The target is the Glr3844 protein from Gloeobacter: MPGVGGGARIEKNDYPGAAMLDAKDWLKIGAAKFKSADYEGAIKDYNQALLLDPQSASAHCQRGNAFARLRVAQRALEDYNHAIRLDADSAEAHFNRADMRSRMGSTSGALEDYAWVVRLRPSDACARGKLGNAFYRLGQHQEALESYDEALRLDPAYAEVYSNRGLARHKLGDQVGAAADFAAAARWFAEKGDFALHKQAQGNLDKVLRLVG

The starting binder is a nanobody (VHH): QVQLQESGGGLVMTGGSLRLSCAVSGRISGLFNFAWFRQAPGKEREFVSGMGWYTGTTYSADSVKDRFTISRDKTKNTVYLQMNSLKPEDTAVYYCAATTEPPRPKDTPASEFEYWGQGTQVTVSS

Predicted structure:
């Protein structure tokens, strides 16, 4: 590198590519590393984005996602909390915080975050299903049923939700409805090629059918 | 149907305390957020204090955050507002409100609340 610019100390961003990188550029670079499962590398890029824009809700949320993939739950939660403080209407941050809270056993907190997601994205069948699961874990079986009904209205082929609605119906004493749901779950799991879950749904169907008999 | 019934209002001297109660009848499950609002004569209804039903997380307007405490008793389906160090400026009709909308990190606009009580008068005299 001898002939040009010799001797002058230049900031590490003096080359043209680095001098043009803003916070959004670092987010894109980090996201590419995230997609290739380089979560530690992604975090380094997200740190650069946050250095340039400390108020970036997106950078906090994406760094939180990378920490979650590395199973660093506390740091993931801290980043999701930051993202939500900066943008309370971020459905992605609420969804990811809900998932993390659910895995950690904080079901009431997960329930509230999933409720935010379904408000912000009313056609998100996955969020509706997860809202139902959170209600179910709290023993709120009627509310779980209502959430599962809506998830299945949005996605009639949602095998996991049929199975979970069957469980809720069983808890509510509706064994005929539970049987119908377990049968539907078994059919959709087979259609998806998920034969372990097909077998489980079939087992639940058999159990409930003995109660109807 | 959900119904909210406030009680505990009345006349109190400056510096005194009152505890408002909001009894919830009907289906409380699925109601995520409870709040107290107040409306002084000639003024608009204003947020006082709110609480997420499931988490118990609370938030209060700056004007009352050191004096008023919202709480709940899940076994009685009741929400409370403990009001301490009352001032004449606290004189208002106090309303309990509930919604299926999730709690916000700060106050929730009155327009998001689906269920309202009839209100209870609090009068703080000098």
């Amino acid at each position: 590198m001898p002939g040009v610019g010799g001797g002058a100390r230049i900031e590490k961003n003096d080359y043209p590519g680095a001098a043009m990188l803003d916070a959004k550029d670092w987010l894109k670079i980090g996201a590419a590393k995230f997609k290739s499962a380089d979560y530690e590398g992604a975090i380094k890029d997200y740190n650069q984005a946050l250095l340039l824009d400390p108020q970036s809700a997106s950078a906090h949320c994406q760094r939180g996602n990378a920490f979650a993939r590395l199973r660093v739950a506390q740091r993931a939660l801290e980043d999701y909390n930051h993202a939500i403080r900066l943008d309370a209407d971020s459905a992605e941050a609420h969804f990811n915080r809900a998932d993390m809270r659910s895995r950690m056993g904080s079901t009431s907190g997960a329930l509230e975050d999933y409720a935010w997601v379904v408000r912000l994205r009313p056609s998100d069948a996955c969020a509706r299903g997860k809202l139902g699961n959170a209600f179910y874990r709290l023993g709120q079986h009627q509310e779980a049923l209502e959430s599962y009904d809506e998830a299945l209205r949005l996605d009639p082929a949602y095998a996991e939700v049929y199975s979970n609605r069957g469980l809720a119906r069983h808890k509510l004493g509706d064994q005929v409805g539970a049987a119908a749901d377990f049968a539907a779950a078994a059919r959709w799991f087979a259609e998806k090629g998920d034969f372990a879950l097909h077998k489980q749904a079939q087992g639940n169907l058999d159990k409930v059918l003995r109660l109807v008999g | 149907q959900v119904q909210l019934q406030e009680s505990g209002g009345g006349l109190v001297m400056t510096g005194g305390s009152l505890r408002l109660s909001c009894a919830v009848s009907g289906r409380i499950s699925g109601l995520f957020n409870f709040a107290w609002f107040r409306q002084a004569p000639g003024k608009e209804r204003e947020f006082v204090s709110g609480m997420g039903w499931y988490t118990g997380t609370t938030y209060s307007a700056d004007s009352v955050k050191d004096r008023f405490t919202i709480s709940r008793d899940k076994t009685k389906n009741t929400v409370y507002l403990q009001m301490n160090s009352l001032k004449p400026e606290d004189t208002a009709v106090y309303y309990c409100a509930a919604t299926t909308e999730p709690p916000r990190p700060k106050d929730t606009p009155a327009s998001e609340f689906e269920y309202w009580g009839q209100g209870t008068q609090v009068t703080v005299s000098s």

The site is mostly helical, with a hydrophobic patch (target Leu111, Ala115, Leu131, Phe135 and Leu138) accompanied by Trp116, basic Arg119 and acidic Glu112, Glu143 and Glu146. The nanobody meets it with its loops CDR1, CDR2 and CDR3. Numbering is sequential along each chain, not by an antibody scheme, and both chains have a Glu112.

Every structure and outcome here reflects a computed picture of the interface, not a laboratory measurement. Each variant is made from and compared with the reference, the best design so far.

## Variant 1

Problem: How does the binder fare with glutamine in place of Tyr54 (CDR2) and phenylalanine in place of Pro102 (CDR3)?

Solution: It ranks far worse. In the reference, Tyr54 lies against target Leu111 and Leu138, and Pro102 against target Ala115, Trp116 and Arg119. The variant cannot be placed reliably, and either mutation could be responsible.

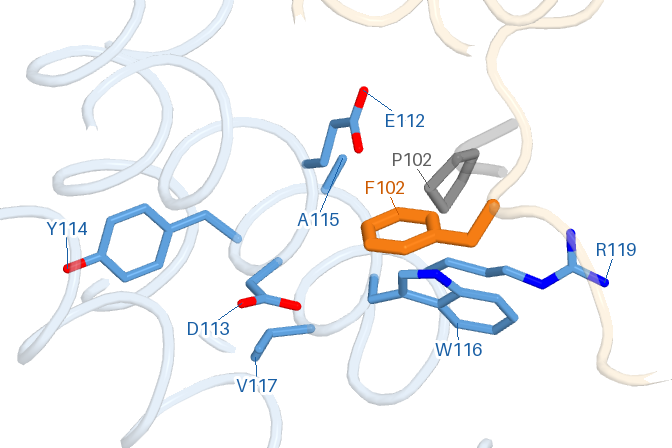
Phenylalanine in place of Pro102, overlaid on the reference pose near target Ala115, Trp116 and Arg119, with the old side chain gray, the new orange and the target blue. The close-ups each come from a single predicted structure, whose polar contacts are dashed; the discussion ignores those that don't recur across predictions.

## Variant 2

Problem: What follows from leucine in place of Pro105 in CDR3?

Solution: The variant ranks better and becomes the reference. Neither residue keeps steady contact with the target, so the contacts do not explain the gain.

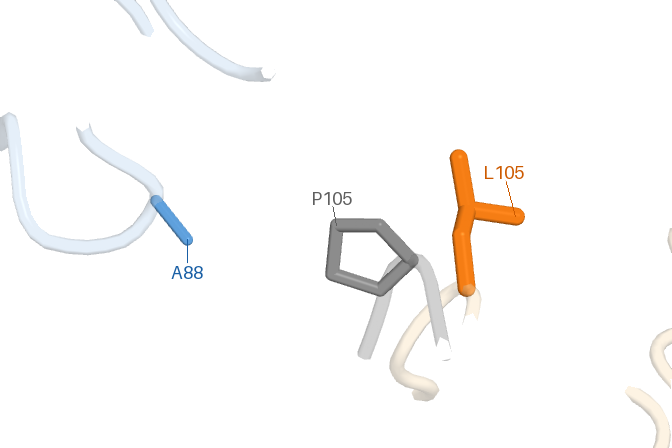
Leucine in place of Pro105, with target Ala88.

## Variant 3

Problem: CDR1 takes leucine in place of Gly30 and proline in place of Phe32, alongside isoleucine in place of Tyr54 and asparagine in place of Pro102. What happens?

Solution: This combination ranks far worse, with no dependable pose. Phe32, Tyr54 and Pro102 cover much of the target's hydrophobic surface in the reference. Disrupting that cover is a plausible cause, though no mutation is isolated.

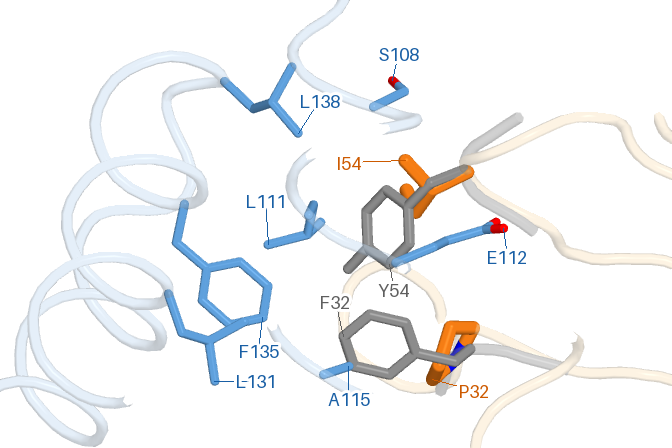
Isoleucine in place of Tyr54 and proline in place of Phe32, overlaid on the reference pose near target Leu111, Phe135 and Leu138.

## Variant 4

Problem: How does CDR3 respond to tyrosine in place of Glu101 and valine in place of Pro103?

Solution: The design ranks better, and both mutations carry forward. Tyr101 still rests against target Arg119, without the glutamate's salt bridge. Val103 only grazes the target, whereas the proline touches target Glu112 and makes a backbone hydrogen bond to Trp116.

Elsewhere, binder Pro102 gains a backbone hydrogen bond to Arg119, Arg104 bonds to the backbone of target Ala88, and Tyr54 reaches target Phe135, while Phe32 and Thr55 lose some contact with target Glu112. The interface seems to resettle, and the credit belongs to the pair.

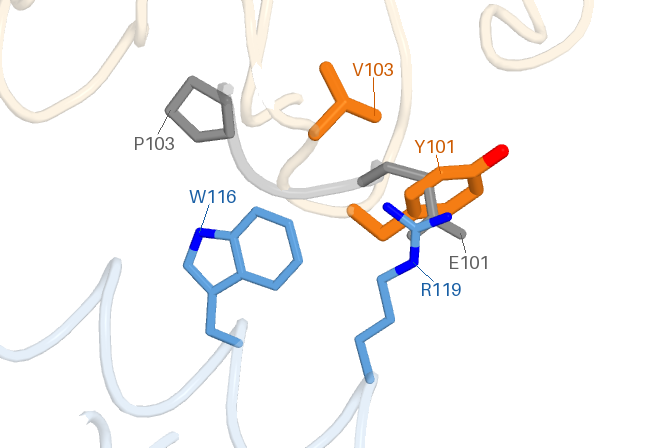
Tyrosine in place of Glu101 and valine in place of Pro103 near target Trp116 and Arg119, with the old binder overlaid on the new pose.

## Variant 5

Problem: What does leucine in place of the binder's Tyr101 do?

Solution: The ranking is about the same, so Tyr101 stays. Both side chains lean on target Arg119, suggesting that this contact needs no aromatic ring.

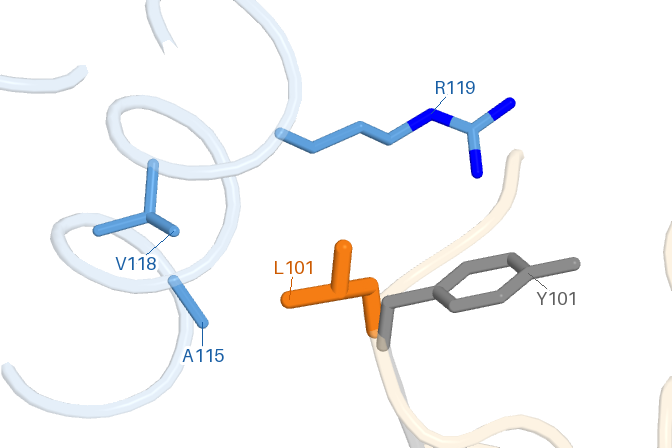
Leucine in place of Tyr101, with target Ala115, Val118 and Arg119.

## Variant 6

Problem: CDR1 receives histidine in place of Arg27 and threonine in place of Ser29, and CDR2 valine in place of Tyr54 and lysine in place of Thr55. Where does this rank?

Solution: Far worse, and its placement is uncertain. In the reference, Arg27 forms salt bridges with target Glu143 and Glu146, while Ser29 and Thr55 hydrogen-bond to target Glu143 and Glu112, respectively. Disturbing these pairings or removing the Tyr54 ring could each contribute.

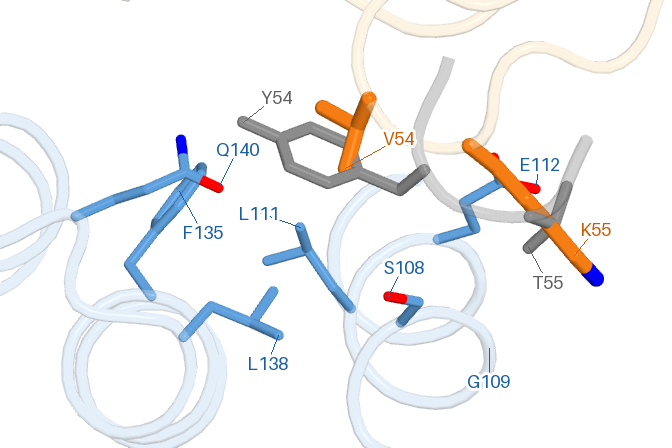
Valine in place of Tyr54 and lysine in place of Thr55, with target Leu111, Glu112 and Leu138.

## Variant 7

Problem: What is the effect of leucine in place of the binder's Glu112, in CDR3?

Solution: This mutation alone ranks far worse and leaves no reliable pose. The glutamate forms a salt bridge with target Arg119 that uncharged leucine cannot make, so the charge pairing appears important.

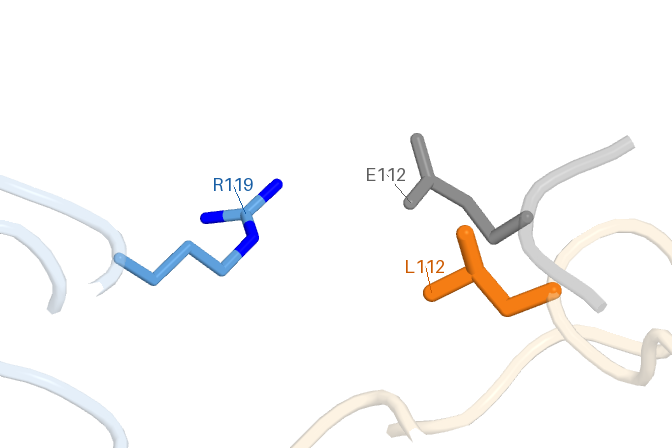
Leucine in place of binder Glu112, with target Arg119.

## Variant 8

Problem: Consider a binder with histidine in place of Arg27, methionine in place of Ser29, arginine in place of Gly52 (CDR2) and phenylalanine in place of Arg104 (CDR3). How does it compare?

Solution: It ranks far worse, without a trustworthy pose. Phenylalanine cannot reproduce the side-chain hydrogen bonds of Arg104, whose partners are target Ala88 and His94, and arginine may crowd the spot where Gly52 skims target Glu112. The CDR1 mutations may also contribute.

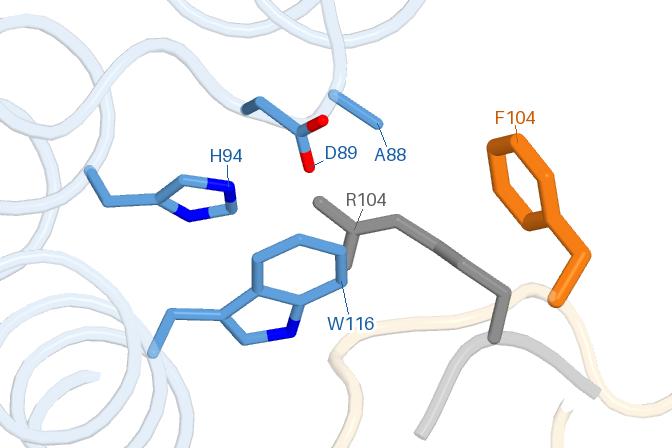
Phenylalanine in place of Arg104, with target Ala88, His94 and Trp116.

## Variant 9

Problem: What comes of lysine in place of Ser29 in CDR1?

Solution: The variant ranks about level, and Ser29 stays. Lysine still touches target Glu143 but loses the hydrogen bond, while binder Tyr54 trades target Phe135 for Gln140. The serine's bond seems dispensable.

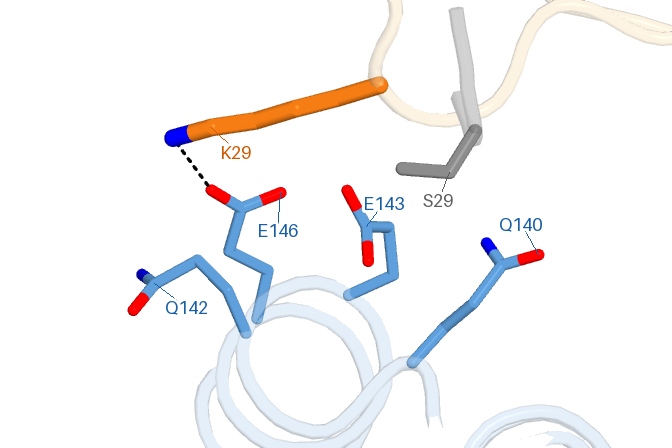
Lysine in place of Ser29, with target Gln140, Glu143 and Glu146.

## Variant 10

Problem: CDR1 takes threonine in place of Asn33, and CDR3 leucine in place of Tyr101, phenylalanine in place of Leu105 and valine in place of Thr108. What results?

Solution: The result ranks worse. Leu101 keeps the contact with target Arg119, as in variant 5, and the other positions have no lasting target contact before or after. The contacts leave the decline unexplained.

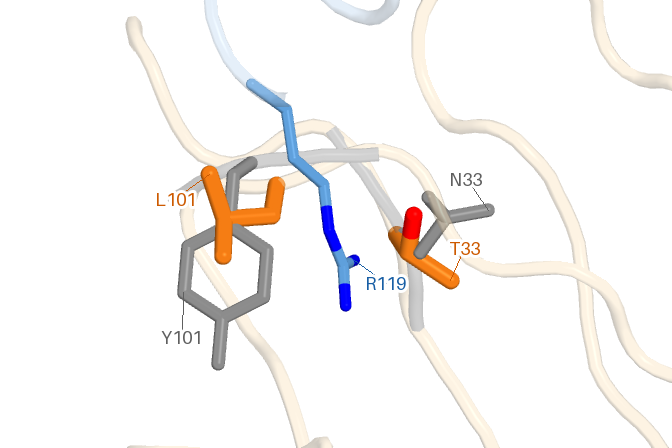
Leucine in place of Tyr101 and threonine in place of Asn33, with target Arg119.

## Variant 11

Problem: How do glutamate in place of Pro102 and histidine in place of Arg104 affect the binder?

Solution: Together they rank far worse, and no clear pose emerges. Both original residues lie against target Trp116 and form hydrogen bonds nearby, so either replacement might unseat CDR3.

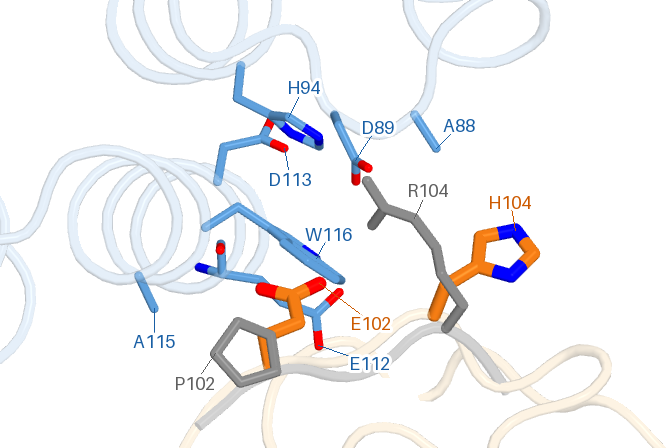
Glutamate in place of Pro102 and histidine in place of Arg104, overlaid on the reference pose near target His94, Ala115 and Trp116.

## Variant 12

Problem: What happens with arginine in place of the binder's Pro102?

Solution: The design ranks far worse and cannot be positioned with confidence. Proline fits against target Ala115 and Trp116 and restricts the loop's backbone. Its compact, rigid shape probably matters, which also fits the variants carrying phenylalanine, asparagine or glutamate here.

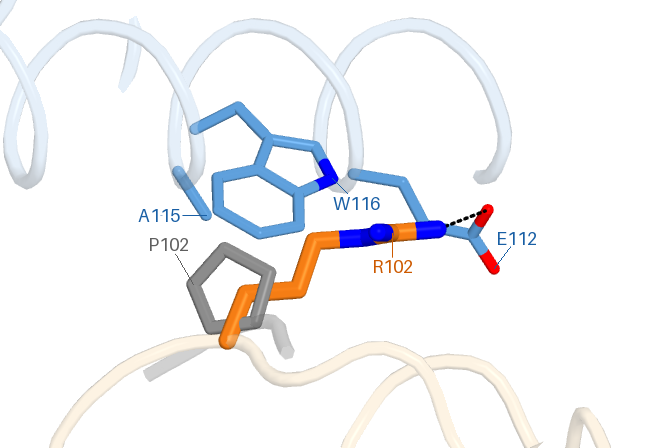
Arginine in place of Pro102, with target Glu112, Ala115 and Trp116.

## Variant 13

Problem: Where does phenylalanine in place of Tyr54 leave the binder?

Solution: Its rank is essentially unchanged, so Tyr54 stays. Phenylalanine keeps the backbone hydrogen bond to target Ser108 and the contacts with Leu111 and Phe135, though not Leu138. The hydroxyl appears to add little.

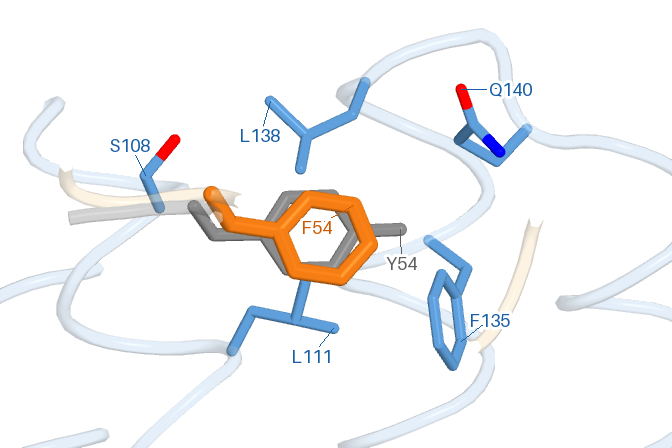
Phenylalanine in place of Tyr54, with target Ser108, Leu111, Phe135 and Leu138.

## Variant 14

Problem: How does the binder rank with leucine in place of both Gly30 and its own Glu112?

Solution: It ranks far worse, with an unresolved pose. Gly30 only brushes target Glu143, whereas binder Glu112 pairs with target Arg119. Variant 7 shows that replacing the glutamate suffices for such a fall, so this says little about position 30.

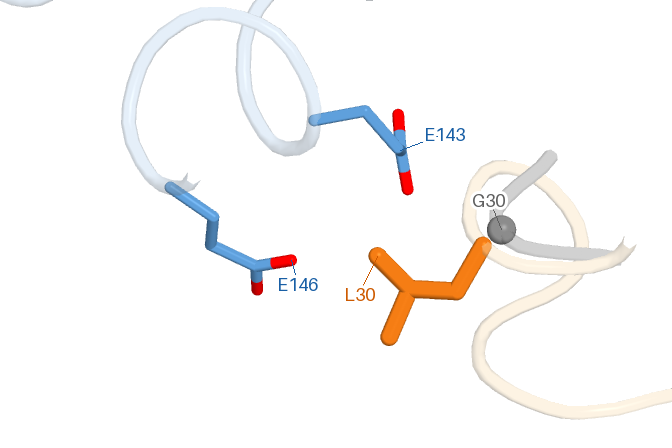
Leucine in place of Gly30, overlaid on the reference pose near target Glu143 and Glu146.

## Variant 15

Problem: CDR1 receives tryptophan in place of Gly30 and threonine in place of Asn33, and CDR3 asparagine in place of both Asp107 and Glu114. What follows?

Solution: The variant ranks better and becomes the reference. Where glycine hardly reaches the target, Trp30 lies against target Leu131, Phe135 and Glu143 and hydrogen-bonds to Glu146. Its broad ring and NH group suit this border between hydrophobic and acidic surfaces.

Binder Phe32 and Tyr54 give up contact with Phe135, Tyr54 gains a hydrogen bond to target Gln140, and Arg104 loses its bond to target Ala88. The other mutated positions make no persistent target contact, so tryptophan is the likeliest contributor, but it is never tested alone.

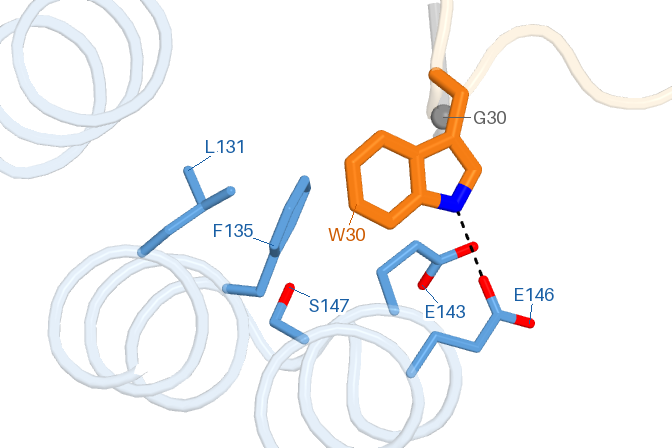
Tryptophan in place of Gly30, with target Leu131, Phe135, Glu143 and Glu146.

## What the target wants

Variant 15 is the best design and ranks far better than the start: QVQLQESGGGLVMTGGSLRLSCAVSGRISWLFTFAWFRQAPGKEREFVSGMGWYTGTTYSADSVKDRFTISRDKTKNTVYLQMNSLKPEDTAVYYCAATTYPVRLKNTPASEFNYWGQGTQVTVSS

It carries Trp30, Thr33, Tyr101, Val103, Leu105, Asn107 and Asn114.

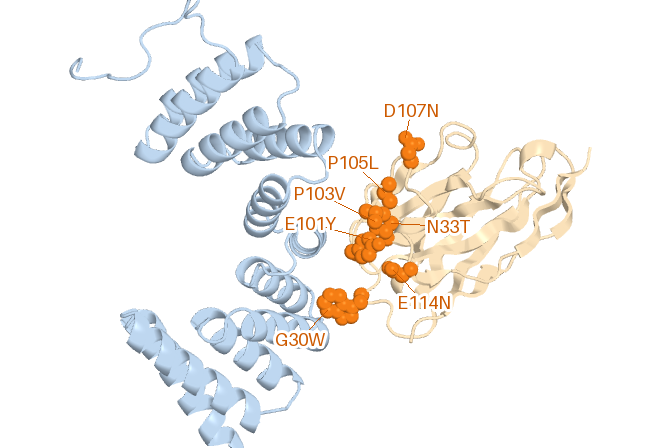
The whole final complex, with the target pale blue, the binder pale orange and side chains that differ from the start as orange spheres.

The predictions most clearly favor proline at binder position 102, against target Ala115 and Trp116, and glutamate at binder position 112, facing target Arg119. They also favor aromatic cover of the hydrophobic patch by Trp30, Phe32 and either tyrosine or phenylalanine at 54, with Arg27 and Thr55 meeting the target's glutamates, although this evidence comes mostly from combined mutations.

Binder position 29 accepts serine or lysine, and 101 accepts tyrosine or leucine. For predicted binding, the changes to avoid are replacing Pro102, removing the charge of binder Glu112, and stripping several established ring contacts or polar pairings at once.